# A nanobody against a Xanthomonadaceae HMA domain

An arginine lies on a strand at one edge of this site, a positive charge on an otherwise acidic and hydrophobic surface. It belongs to the target, an HMA domain-containing protein from Xanthomonadaceae. All structures and changes in binding described here are computed, and none has been checked by measurement.

Target sequence: MTQFRISLSGTAPDLQVLEDALQDADPSVLLDIEPLSRVLRISTLLDEHSLLPALGRGGLSISAAQLERVPSECCGGCGG

Starting nanobody: QVQLAETGGGLVQPGGARTLSCAASESIFNLIWIGWYRQAPGKPRELVAEIWSDGAMFYGDSLKGRFTISRDNAANTVNLQMNNLAPEDTALYYCNALIRIRGRLKQYWGQGTQVTVSS

This is the structural model for those sequences.
């Protein structure tokens, strides 16, 4: 699962339509809102190439530059 | 399900002021946010203002400080004060609310109220 962050500044997605479009592409997708910010978090198996079209189908047309990949927290223990 | 009802739309002269009100069927303290979006013909819907459950407020970049959101806890409403209106503010104004239900985000929209600024 990869986490992505999208700022909603000025953007007005219908989150139910968006969730439905994302679930069609990845049934395991999870959406959340960061506290005290207008940032949408998406946890998904999709890569950026697959995620952007799914977002667009859900009414959130953004560029790849607006889609921030969150680094995996595989800290300190990623040895064999 | 959250029901949202907008009031206060209508025709306004340039430079004028108007207050929109949104009544919610749920306590506004149970919502993650409640606020206003607008959509002019042929344009995408854009954020106007929203207020979060903890009182944080966010405004759209194009408003230049002319709009103020507030909530009236006794009436369970959220109000949008719009000042110095211009023809570019002509749009259908939607109330919008976000709530978490059983661990899932649910977003609700009102039917919209038209604000028309005559040039």

Numbering is sequential along each chain, with no antibody scheme applied. Initially, the nanobody's Trp33 (CDR1) and Trp52 (CDR2) lie against target Ile33, and both Trp52 and Phe58 meet that arginine, Arg38. CDR3 reaches target Leu15 on a helix and Asp32 on a strand. Every edit is made in the nanobody, and each design is compared with the template, the best design so far.

## CDR3 and the Asp32 strand

The first design changes leucine 98 to valine and arginine 104 to tyrosine, both in CDR3. Leu98 rests on target Leu15, while Arg104 has no steady partner. It is a poorer predicted binder, with no reliable placement on the target. Valine may be too short to reach Leu15, though either edit could be responsible.

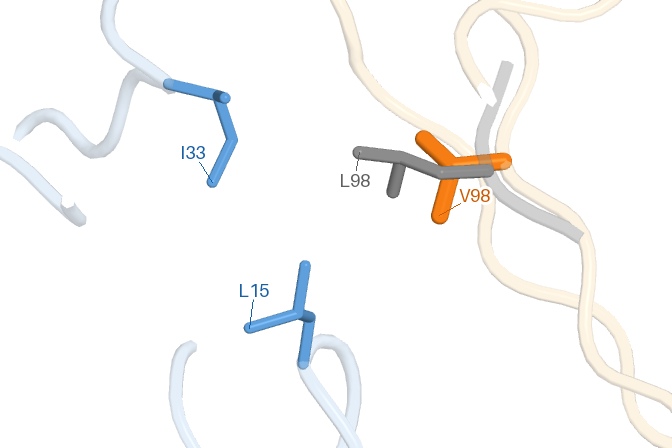
Leucine 98 to valine on the template's pose near target Leu15 and Ile33, with the old side chain gray, the new orange and target residues blue. Only one of the repeated predictions is pictured each time, with dashes for its possible hydrogen bonds; the text goes by what most predictions agree on, which may be fewer bonds.

Next come arginine 104 to serine, leucine 105 to threonine and glutamine 107 to arginine. Leu105 leans on target Asp32, and Gln107 grazes Asp14, Leu15 and Gln16. Predicted affinity falls, and the pose becomes uncertain. Threonine probably offers the strand less nonpolar surface than leucine does.

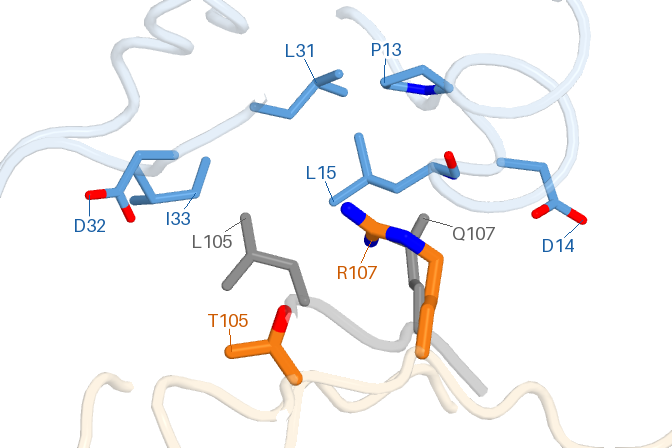
Glutamine 107 to arginine and leucine 105 to threonine on the template's pose, near target Asp14, Leu15 and Asp32.

The third design combines aspartate 54 to glycine, arginine 104 to serine and leucine 105 to phenylalanine. Asp54, in CDR2, only brushes target Leu36, and Leu105 covers Asp32. The calculation disfavors it. Without a dependable pose, contacts cannot explain why.

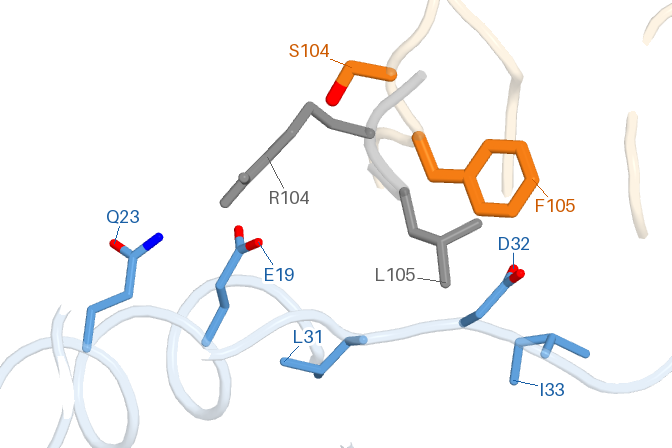
Leucine 105 to phenylalanine and arginine 104 to serine on the template's pose, near target Glu19, Gln23 and Asp32.

Aspartate 54 to lysine and glutamine 107 to lysine alter light contacts with target Leu36 and the Asp14–Gln16 stretch, respectively. This design is predicted to bind worse and finds no clear position. Although the target is acidic overall, Lys54 might sit uncomfortably near its Arg38.

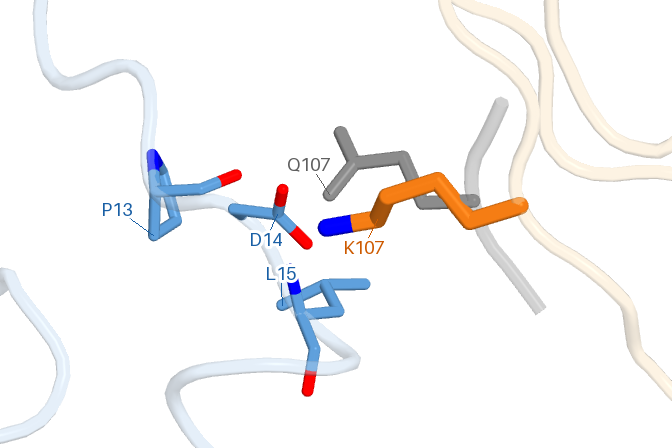
Glutamine 107 to lysine on the template's pose, beside target Pro13, Asp14 and Leu15.

Arginine 100 to glutamate comes with arginine 104 to glycine and lysine 106 to tyrosine. Of these CDR3 residues, only Arg100 has a steady partner, a salt bridge to target Asp32. Predicted affinity drops, leaving the pose unresolved. Placing one carboxylate opposite another is a likely cost.

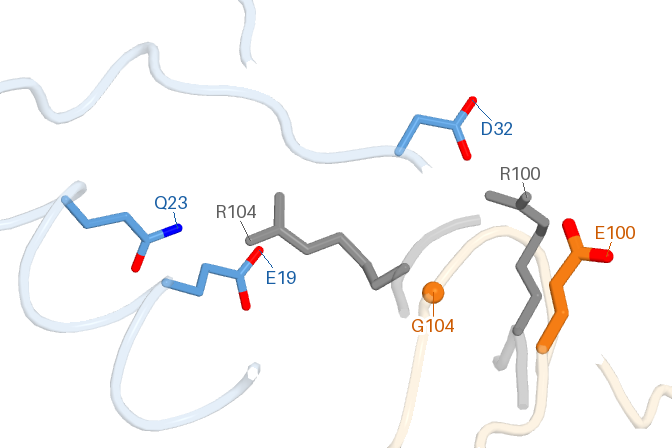
Arginine 100 to glutamate and arginine 104 to glycine on the template's pose, near target Glu19, Gln23 and Asp32.

Arginine 100 to lysine and leucine 105 to alanine change both residues that engage target Asp32. The result is a poorer predicted binder, not placed with confidence. Lysine keeps the charge but lacks arginine's broad hydrogen-bonding group, and alanine gives up bulk; either could matter.

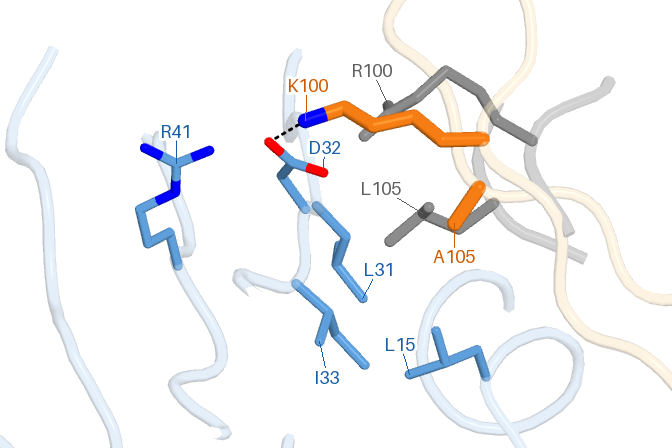
Arginine 100 to lysine and leucine 105 to alanine, near target Leu15, Leu31 and Asp32.

## The Pro35 loop and the helix–strand groove

The seventh design makes tryptophan 52 to tyrosine, aspartate 54 to glutamate and leucine 105 to phenylalanine. Trp52 contacts target Ile33, Ser37 and Arg38, Asp54 skims Leu36, and Leu105 lies on Asp32. It is predicted to bind better and becomes the template.

The pose shifts. Tyr52 keeps Ile33 and Arg38, adds Pro35 and hydrogen-bonds to the Ser37 backbone, while Glu54 also meets Pro35. Phe105 spans target Leu15, Glu19, Leu31, Asp32 and Ile33, and its backbone hydrogen-bonds to Glu19. The nanobody's Ala56 reaches Leu36, and its framework Tyr37 and Arg45 reach Thr11. Arg100 loses Asp32 and pairs with Glu19. The phenyl ring plausibly fills the groove between helix and strand, but it was also in the disfavored third design, so its value probably depends on the accompanying residues.

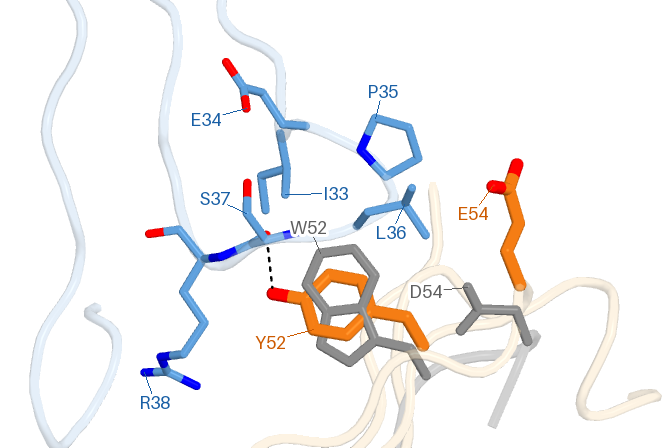
Tryptophan 52 to tyrosine and aspartate 54 to glutamate, beside target Ile33, Pro35, Ser37 and Arg38.

Glutamate 54 to arginine, phenylalanine 105 to isoleucine and glutamine 107 to glycine follow. Glu54 touches target Pro35, Phe105 occupies the groove, and Gln107 skirts Pro13 through Gln16. Predicted affinity falls sharply, and no trustworthy pose emerges. Branched isoleucine may not cover what the flat ring does, and position 54 again turns positive.

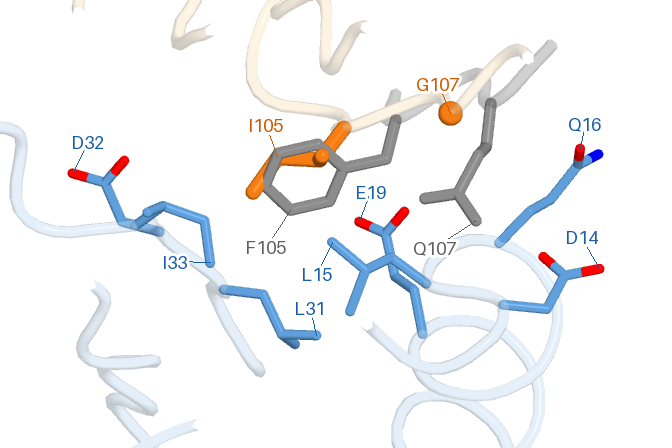
Phenylalanine 105 to isoleucine and glutamine 107 to glycine, near target Leu15, Gln16, Glu19 and Ile33.

The ninth design has glutamate 50 to proline, tyrosine 52 to phenylalanine and arginine 104 to proline. In this template, Glu50 of CDR2 forms a salt bridge with target Arg38, Tyr52 bonds to the Ser37 backbone, and Arg104 pairs with Glu19 and Asp20. It is a much poorer predicted binder, with no settled placement. The edits remove charge pairs on both sides of the site, and the prolines may also distort the backbone.

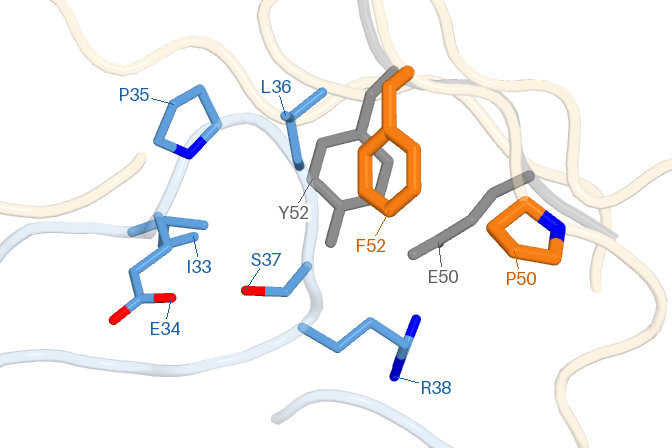
Tyrosine 52 to phenylalanine and glutamate 50 to proline on the template's pose, near target Ile33, Ser37 and Arg38.

Phenylalanine 58 to tyrosine, leucine 98 to isoleucine and glycine 103 to valine are tried together. Phe58 lies along target Leu36, Ser37 and Arg38, Leu98 meets Leu15, and Gly103 just reaches Glu19. The calculation strongly disfavors this design and cannot fix its pose. Valine may block a CDR3 turn that needs glycine's flexibility, though the edits are not separated.

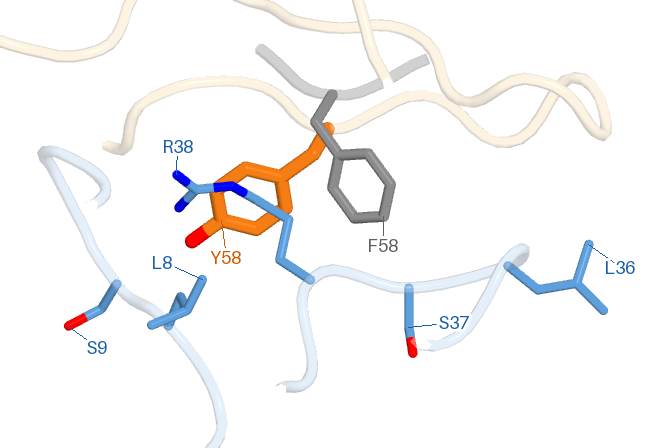
Phenylalanine 58 to tyrosine, beside target Leu36, Ser37 and Arg38.

## Around Ile33 and Arg38

Tryptophan 33 to tyrosine and tyrosine 52 to tryptophan swap the rings flanking target Ile33. Trp33 also touches Ala12, and Tyr52 reaches the Pro35 loop. Predicted affinity is about unchanged, so the template stays. Tyr33 only brushes Leu15, while Trp52 keeps Ile33, Pro35 and Arg38 without the Ser37 hydrogen bond. In CDR3, Arg100 trades Glu19 for Asp32, and Gln107 settles against Asp14. Gains and losses seem to cancel, suggesting that the tyrosine's hydrogen bond is dispensable.

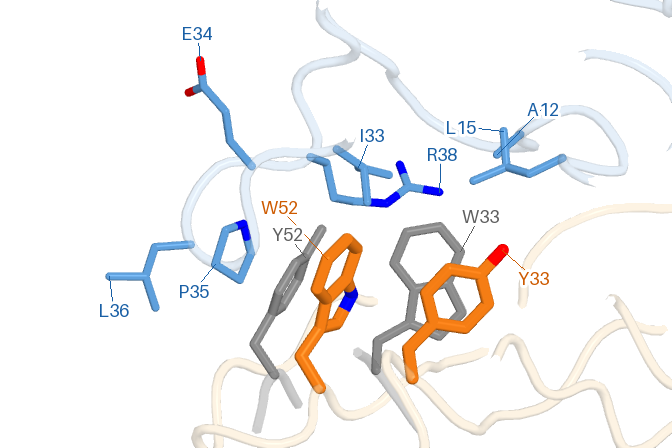
Tyrosine 52 to tryptophan and tryptophan 33 to tyrosine, near target Ala12, Leu15, Ile33 and Pro35.

Glutamate 50 to alanine, tyrosine 52 to phenylalanine and phenylalanine 105 to leucine alter the partners of target Arg38, the Pro35 loop and the groove. This design is predicted to bind much worse, and its position is uncertain. Losing the salt bridge while shrinking the groove residue is a plausible cause.

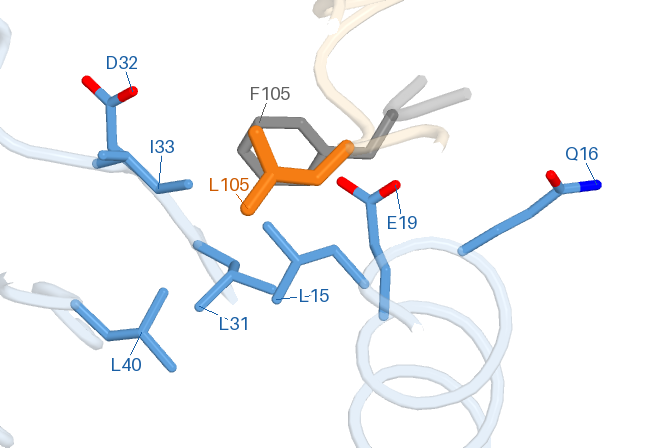
Phenylalanine 105 to leucine on the template's pose, among target Leu15, Glu19, Leu31 and Ile33.

Another design carries glutamate 50 to aspartate, phenylalanine 105 to glutamate and lysine 106 to tyrosine. Glu50 holds target Arg38, Phe105 sits in the groove, and Lys106 grazes Gln16. Predicted affinity falls steeply, with no credible pose. Aspartate may fall short of Arg38, and Glu105 would put a negative charge beside target Glu19 and Asp32.

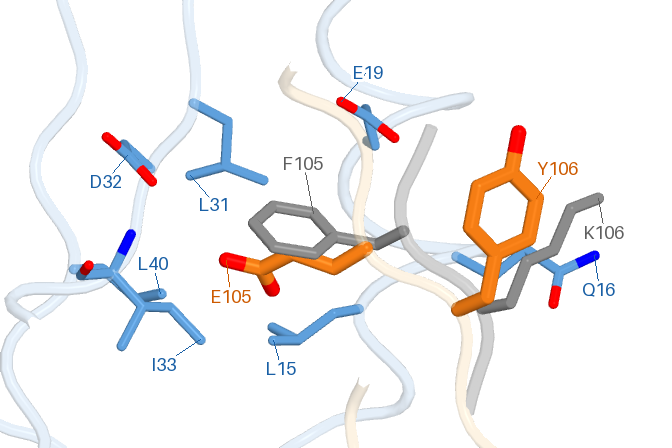
Phenylalanine 105 to glutamate and lysine 106 to tyrosine on the template's pose, near target Gln16, Glu19 and Asp32.

## Leu15, Glu19 and the CDR2 edge

Leucine 98 to asparagine, arginine 100 to serine and lysine 106 to arginine all fall in CDR3. Leu98 covers target Leu15, Arg100 binds Glu19 and the Leu31 backbone, and Lys106 lightly meets Gln16. The design is heavily disfavored by the calculation and cannot be placed reliably. Asparagine likely suits Leu15 poorly, and serine cannot form a salt bridge.

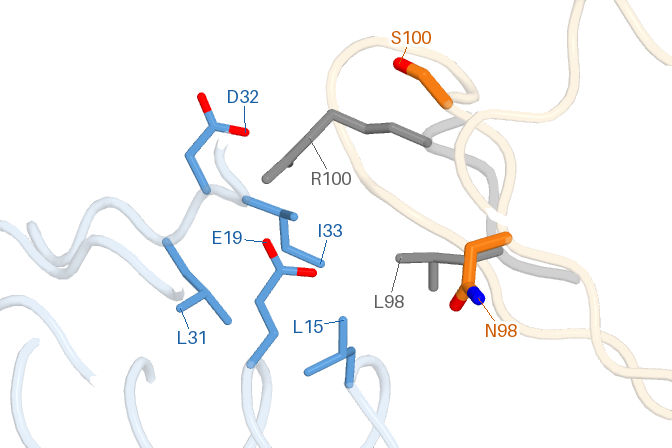
Arginine 100 to serine and leucine 98 to asparagine on the template's pose, near target Leu15, Glu19 and Leu31.

The fifteenth design makes tryptophan 33 to phenylalanine, alanine 56 to proline and phenylalanine 58 to tryptophan. Trp33 contacts target Ala12 and Ile33, Ala56 touches Leu36, and Phe58 runs from Leu36 to Arg38. It is a far better predicted binder and becomes the template.

Pro56 rests on both Pro35 and Leu36. Trp58 stays against Ser37 and Arg38 and hydrogen-bonds to the Pro35 backbone, while Phe33 only skims Leu15. Elsewhere, Arg100 regains Asp32 while keeping Glu19, and Gln107 and framework Trp109 engage Asp14. Arg45 loses its bond to Thr11, and Phe105 leaves Ile33. A stiffer CDR2 and the indole's hydrogen-bond donor may hold the target loop better, but no edit is tested alone.

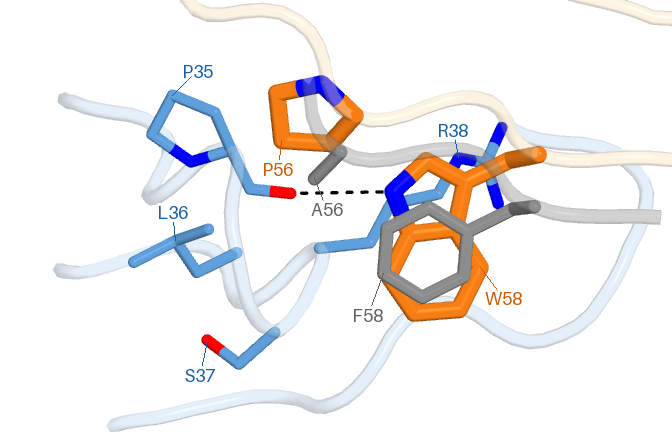
Phenylalanine 58 to tryptophan and alanine 56 to proline, along target Pro35, Leu36, Ser37 and Arg38.

Tyrosine 52 to histidine, arginine 100 to proline and glycine 103 to serine come next. Tyr52 lies on target Ile33 and Pro35, Arg100 links Glu19, Asp32 and the Leu31 backbone, and Gly103 is close to Glu19. Predicted affinity drops a long way, and the pose is undetermined. Proline cannot supply arginine's polar contacts, which probably contributes.

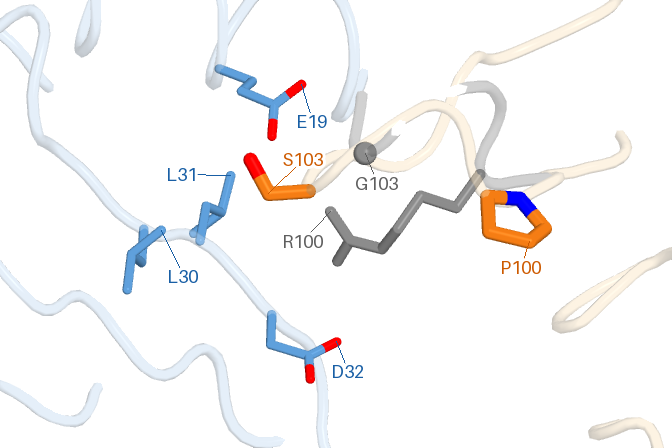
Glycine 103 to serine and arginine 100 to proline on the template's pose, near target Glu19, Leu31 and Asp32.

Tyrosine 52 to lysine and glycine 103 to glutamine replace the ring on target Ile33 and Pro35 and the glycine beside Glu19. The pair is predicted to bind far worse, without a convincing pose. Lysine may suit that nonpolar patch badly, or CDR3 may need its glycine.

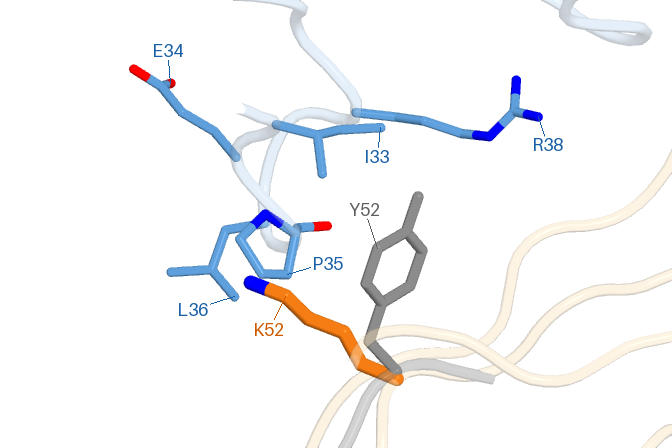
Tyrosine 52 to lysine on the template's pose, near target Ile33, Pro35 and Arg38.

Methionine 57 to isoleucine in CDR2 and isoleucine 101 to valine in CDR3 change residues with no steady target contact. The calculation favors this design, which becomes the template. Neither new side chain engages the target, although the nanobody's Glu54 comes back against Pro35. The contacts explain little, so the benefit may lie in loop shape.

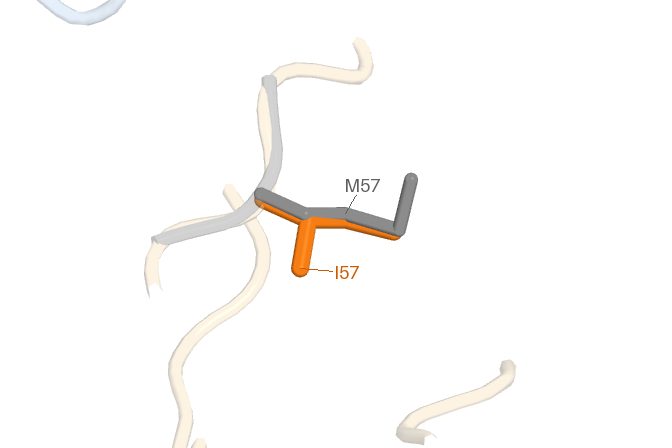
Methionine 57 to isoleucine, with no target residue close enough to draw.

## What the site asks of a binder

That last design is the best overall, a far better predicted binder than the start, with a confidently modelled interface. It carries Phe33, Tyr52, Glu54, Pro56, Ile57, Trp58, Val101 and Phe105.

Final nanobody: QVQLAETGGGLVQPGGARTLSCAASESIFNLIFIGWYRQAPGKPRELVAEIYSEGPIWYGDSLKGRFTISRDNAANTVNLQMNNLAPEDTALYYCNALIRVRGRFKQYWGQGTQVTVSS

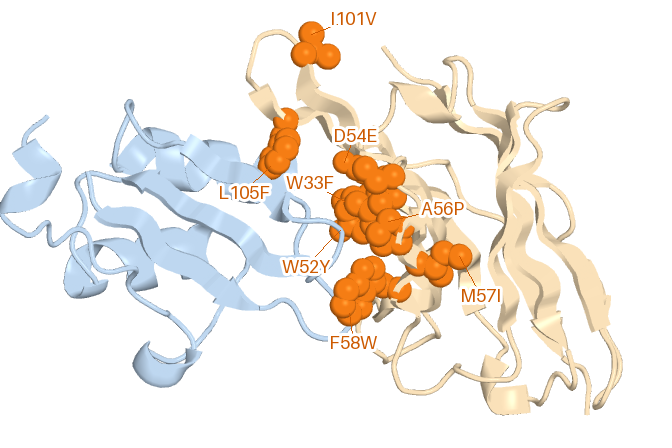
The final complex, with the target pale blue, the nanobody pale orange and side chains that differ from the start as orange spheres.

The predictions favor nonpolar contacts flanked by matched charges, though edits always came in groups and single preferences remain inferences. Against target Ile33 and the Pro35–Arg38 stretch, they favor a large aromatic at nanobody position 52, proline at 56 and tryptophan at 58, with Glu50 pairing with Arg38 and Glu54 beside Pro35. Target Leu15 is best covered by the nanobody's Phe33, Leu98 and Phe105, the last extending across the groove to Leu31 and Asp32. The target's acidic Glu19, Asp20 and Asp32 call for arginines at 100 and 104, while its Asp14 meets Gln107 and Trp109.

The calculations disfavor designs that replace either arginine or Glu50, put a small or acidic residue at 105, make 54 positive, or give up Leu98 or Gly103.